The starting design is a helical minibinder of 67 residues, set against a TIGR02444 family protein from Alphaproteobacteria.

Starting design: DDFDELFDHINSLMFAVLYEKFRKYYDENGGDSDEFYDYLSELFPDFDEDDIEWFFNFFVDLFEDED

Target: MAIFSTAVFPPSQLWDYAVKLYNDAGVSAACLRLQDRRGLDVNMLLFCLWAAASGRGRLSEEELRAGIAAGQRWQAEVVAPLRHVRRFLKGPISPADNRLASELGRGVADGELFAEHMEIQFLNEILNRPATGSFGVEERGGAAADNLTAYLNHVTETIDTEDLSDLLIIWQQAFPEADPRLTGLFAA

The binder's second helix places Leu13 among target Trp15, Ala18, Val19, Tyr22 and Ile120. Its first helix faces the target's basic Arg83, Arg86, Arg87 and Lys90, while its fourth lies along target Arg106 to Leu113. All structures and effects on binding described here come from computation, not experiment.

## Position 14

Problem: Met14, in the binder's second helix, rests on target Tyr22. If I introduce glutamate in place of Met14, does binding go down?

Solution: No, predicted binding holds about steady. Glutamate also rests on Tyr22, suggesting that this contact does not require methionine. The change is not kept.

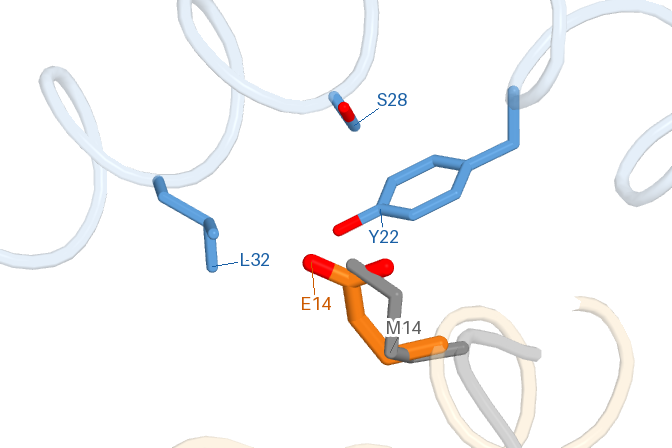
Glutamate (orange) in place of Met14 (gray), with target Tyr22, Ser28 and Leu32 (blue). In every panel, a dashed line is a polar contact in that particular model; the text goes by what most predictions agree on, which may be fewer bonds.

## Positions 12, 13 and 65

Problem: Binder Ser12 touches target Trp15, Glu116 and His117, Leu13 occupies the neighboring hydrophobic pocket, and Asp65 has no lasting partner. Do valine in place of Ser12, phenylalanine in place of Leu13 and glutamate in place of Asp65 leave the target bound more firmly?

Solution: Yes, more firmly, as modelled. Val12 meets target Trp15, Leu113 and Glu116, and Phe13 keeps leucine's partners while adding target Leu46. Glu65 lies near the like-charged target Asp110. Fuller hydrophobic packing may explain the gain, though no change is isolated. All three carry forward in the best design so far.

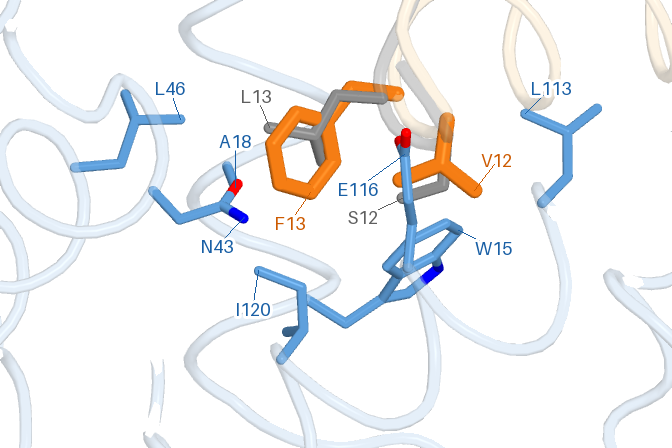
Phenylalanine in place of Leu13 and valine in place of Ser12, with target Trp15, Leu46 and Leu113.

## Positions 8, 16 and 19

Problem: Binder Asp8 forms salt bridges with target Arg86 and Arg87, Ala16 touches target Phe4 and Trp15, and Tyr19 touches target Met1 and Phe4. Do lysine in place of Asp8, glycine in place of Ala16 and glutamate in place of Tyr19 compromise recognition?

Solution: Yes, predicted recognition suffers badly. Lys8 and Gly16 only graze the target, and Glu19 finds no stable partner. Lost salt bridges, thinner packing and glycine's tendency to loosen helices could all contribute.

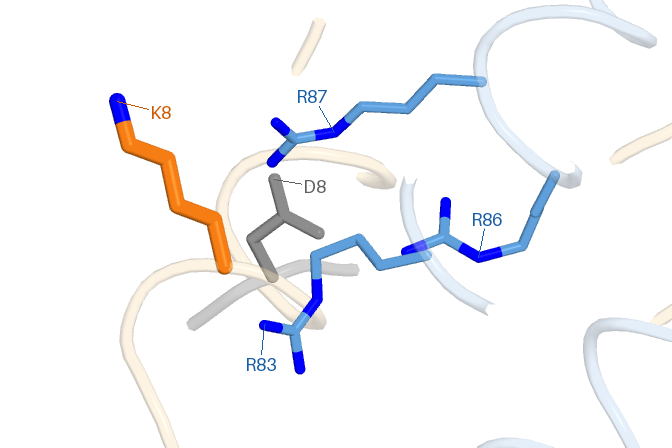
Lysine in place of Asp8, with target Arg83, Arg86 and Arg87.

## Position 3

Problem: Phe3, in the binder's first helix, lies against target Lys90. If I introduce aspartate in place of Phe3, does binding go down?

Solution: Yes, computed binding drops sharply. Despite its complementary charge, Asp3 makes no lasting contact. The ring probably helps by covering the lysine's hydrocarbon stem, which a short acid cannot do.

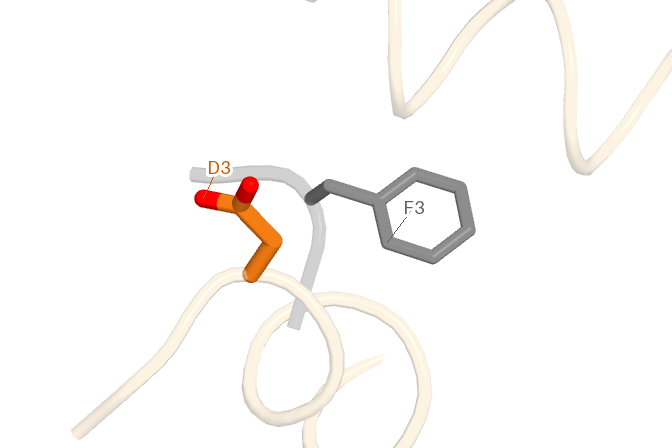
Aspartate in place of Phe3, with the old binder laid onto the new pose and no target residue near enough to draw.

## Position 12

Problem: Binder Val12 sits among target Trp15, Leu113 and Glu116. I'm curious: does asparagine in place of Val12 hold the target more firmly than the best design so far does?

Solution: No, far less firmly, by prediction. The binder cannot be placed reliably, so contacts offer no explanation. Burying a polar amide beside tryptophan and leucine may be costly.

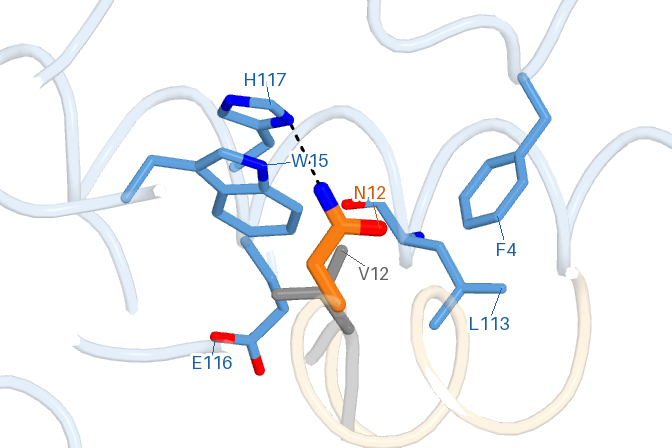
Asparagine in place of Val12, with target Trp15, Leu113 and Glu116.

## Position 66

Problem: Glu66, near the binder's end, touches target Met1. Does arginine in place of Glu66 compromise recognition?

Solution: No, modelled recognition is essentially unaffected. Arg66 makes no persistent contact, so this peripheral position seems to contribute little. Glutamate stays.

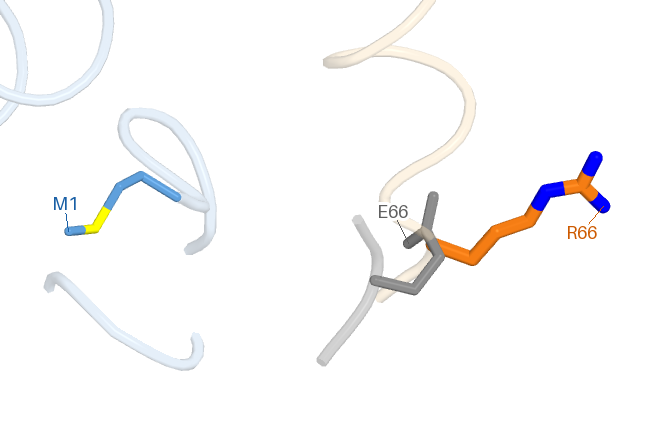
Arginine in place of Glu66, with target Met1.

## Positions 19, 58 and 62

Problem: Binder Tyr19 touches target Met1 and Phe4, Phe58 covers target Arg106, Ala109, Asp110 and Leu113, and Leu62 meets target Ile3. With glutamine in place of Tyr19, serine in place of Phe58 and asparagine in place of Leu62, does binding go down?

Solution: Yes, it is predicted to drop. Gln19 still reaches target Phe4, but Ser58 and Asn62 merely brush the surface. The combined loss of nonpolar bulk is the likely cause.

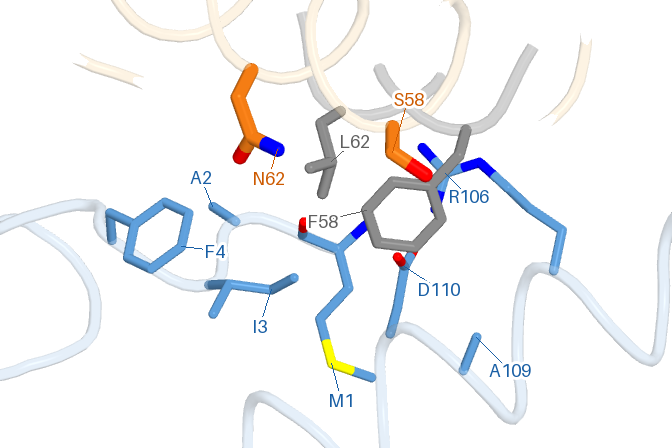
Serine in place of Phe58 and asparagine in place of Leu62, with target Ile3, Arg106 and Asp110.

## Positions 3, 13 and 58

Problem: Binder Phe3 leans on target Lys90, Phe13 fills the pocket, and Phe58 lies along target Arg106 to Leu113. Do isoleucine in place of Phe3, tryptophan in place of Phe13 and tyrosine in place of Phe58 give a firmer hold?

Solution: No, the computed hold is weaker. Trp13 keeps the pocket contacts and adds a hydrogen bond to target Asn43, but Ile3 scarcely reaches Lys90, and Tyr58 loses target Ala109 and Leu113. Lost packing may outweigh the new bond, though tryptophan's own effect is unknown.

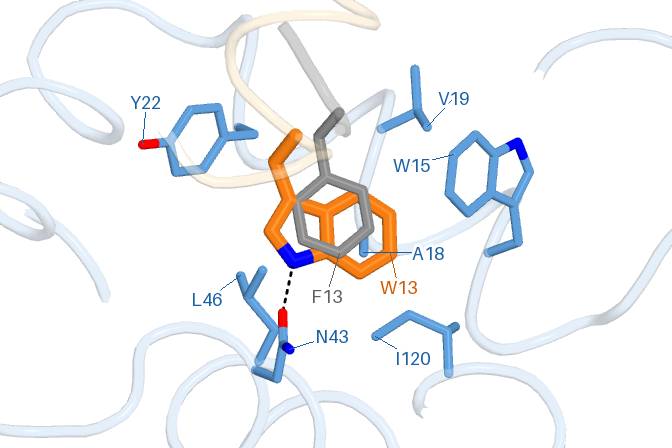
Tryptophan in place of Phe13, with target Trp15, Tyr22, Asn43 and Leu46.

## Position 11

Problem: Asn11, in the loop between the binder's first two helices, touches target Tyr22. Does lysine in place of Asn11 compromise recognition?

Solution: Yes, recognition is expected to suffer. Lys11 keeps Tyr22 and even gains a salt bridge to target Glu116, so the contacts do not explain the decline.

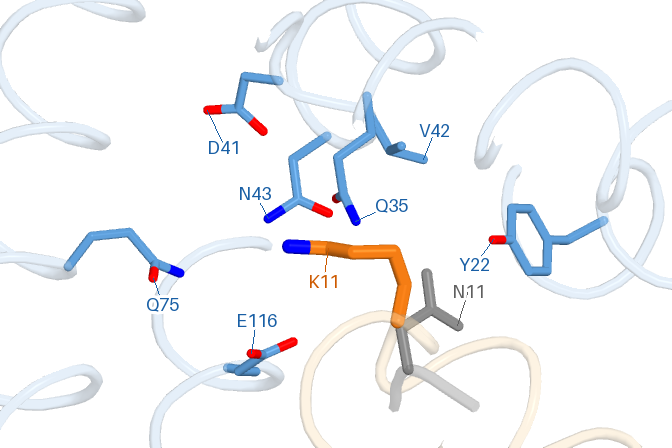
Lysine in place of Asn11, with target Tyr22, Asn43 and Glu116.

## Positions 7, 11 and 66

Problem: Binder Phe7 rests on target Arg86 and Ala109, Asn11 on target Tyr22, and Glu66 on target Met1. If I introduce arginine in place of Phe7, histidine in place of Asn11 and serine in place of Glu66, does binding go down?

Solution: Yes, predicted binding falls steeply. Arg7 sits near the positive Arg86, His11 shifts to target Val42 and Asn43, and Ser66 has no regular partner. Binder Phe3 and Asp51 also lose target Lys90. Trading aromatic packing for charge repulsion is one plausible contributor.

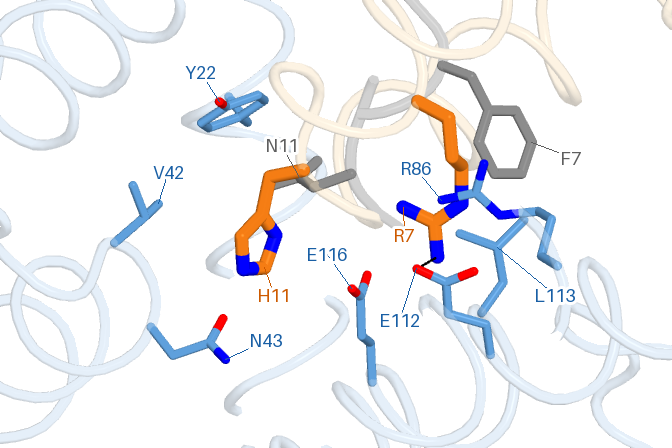
Arginine in place of Phe7 and histidine in place of Asn11, with target Val42, Asn43 and Arg86.

## Position 17

Problem: Val17, in the binder's second helix, touches target Asn23. I'd appreciate your insight: does leucine in place of Val17 leave the target bound more firmly?

Solution: No, less firmly in the model. Leu17 keeps Asn23 and adds target Tyr22, which leaves the loss unexplained. The longer side chain may simply fit less comfortably.

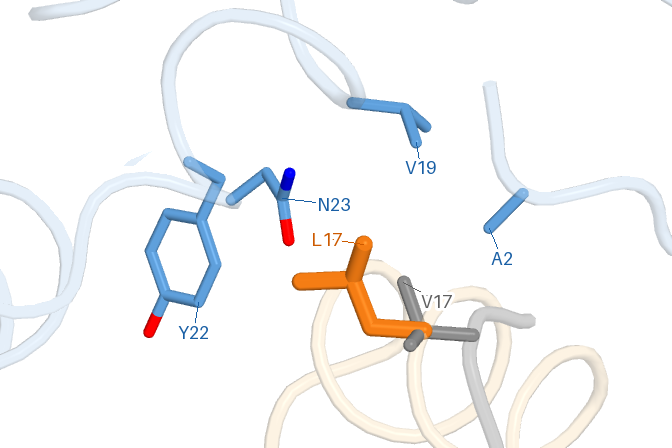
Leucine in place of Val17, with target Val19, Tyr22 and Asn23.

## Position 54

Problem: Trp54, in the binder's fourth helix, lies against target Lys90, Arg106 and Ala109. Does arginine in place of Trp54 compromise recognition?

Solution: Yes, computed recognition is severely compromised, and no dependable bound arrangement emerges. A broad ring presumably suits these long basic side chains, whereas another positive charge would repel them.

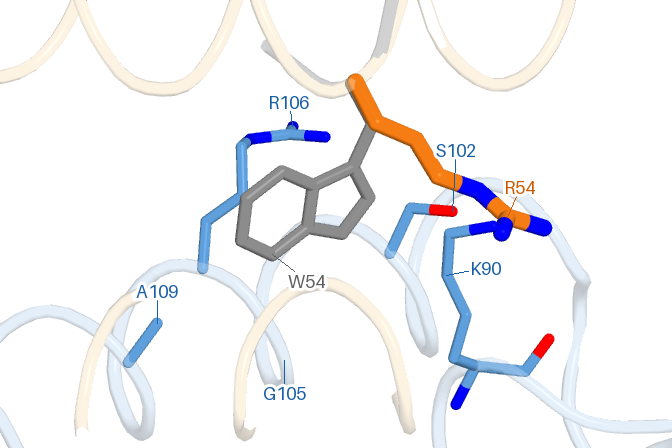
Arginine in place of Trp54, laid onto the earlier design's pose, with target Lys90, Arg106 and Ala109.

## Position 13

Problem: Binder Phe13 nestles among target Trp15, Ala18, Val19, Tyr22, Leu46 and Ile120. If I introduce glutamate in place of Phe13, does binding go down?

Solution: Yes, modelled binding drops greatly, and the binder's placement becomes uncertain. This largely nonpolar pocket probably cannot repay the cost of stripping water from a carboxylate.

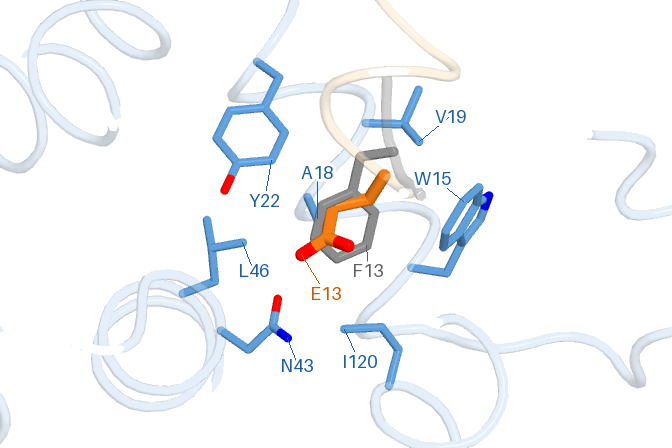
Glutamate in place of Phe13, with target Trp15, Tyr22, Leu46 and Ile120.

## Positions 3, 8 and 57

Problem: Binder Phe3 touches target Lys90, Asp8 pairs with target Arg86 and Arg87, and Asn57 meets target Arg106. Do arginine in place of Phe3, asparagine in place of Asp8 and threonine in place of Asn57 hold the target more firmly?

Solution: No, the predicted hold is much weaker, with no trustworthy pose to inspect. Adding positive charge and removing negative charge opposite a basic patch likely hurts, but the changes cannot be judged separately.

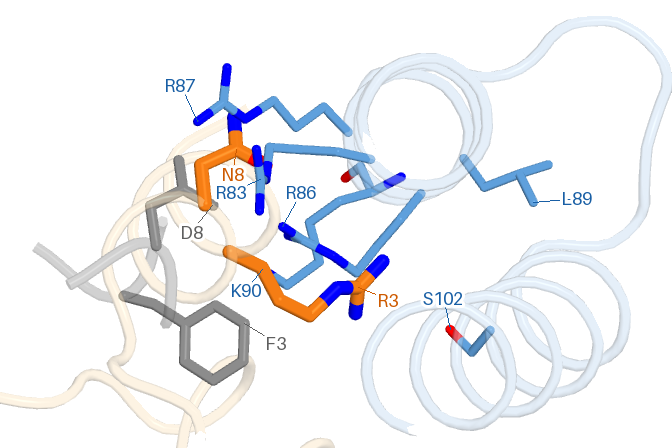
Asparagine in place of Asp8 and arginine in place of Phe3, laid onto the earlier design's pose, with target Arg86, Arg87 and Lys90.

## Position 57

Problem: Asn57, in the binder's fourth helix, rests against target Arg106. Does leucine in place of Asn57 compromise recognition?

Solution: No, predicted recognition improves, and the change is kept. Leu57 still meets Arg106, perhaps matching its hydrocarbon stem better. Shifts in the first helix may also matter: binder Phe7 and Asp8 gain backbone hydrogen bonds to target Arg86 and Arg87, respectively. Phe7 also trades target Ala109 for Lys90, while Asp8 loses its salt bridge to Arg86.

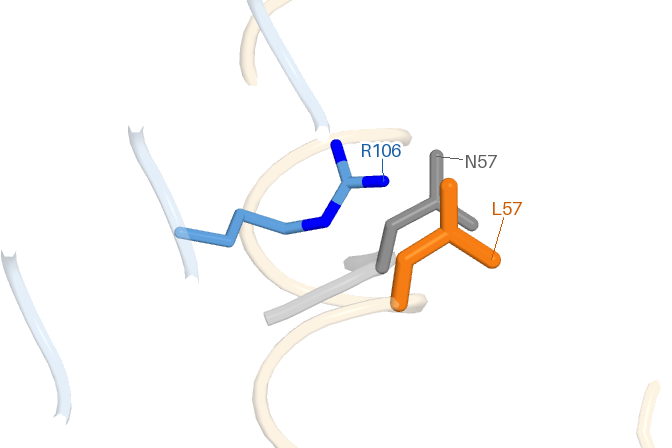
Leucine in place of Asn57, with target Arg106.

## What the target wants

The best design overall has valine in place of Ser12, phenylalanine in place of Leu13, leucine in place of Asn57 and glutamate in place of Asp65. It is predicted to bind far better than the starting design, through a confidently modelled interface.

Final design: DDFDELFDHINVFMFAVLYEKFRKYYDENGGDSDEFYDYLSELFPDFDEDDIEWFFLFFVDLFEEED

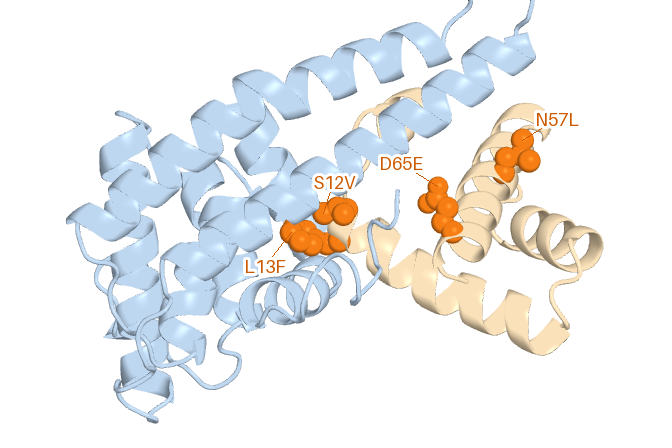
The final complex, with the target pale blue, the binder pale orange and the side chains that differ from the start as orange spheres.

The predictions favor a hydrophobic center on the binder, with Phe13 in the pocket around target Trp15 and Leu46 and a compact, nonpolar Val12 beside it. Against the target's basic surface, they favor aromatic rings at binder positions 3 and 54 and leucine at 57. Binder Phe7, Phe58, Leu62 and the acidic Asp8 also appear useful, though that evidence comes from combined changes. Positions 14 and 66 tolerate the charged replacements tried.

The predictions disfavor asparagine at binder position 12, an acid at 3 or 13, and positive charges facing the target's arginines and Lys90. They also prefer binder Asn11 to lysine and Val17 to leucine, although both replacements make additional contacts.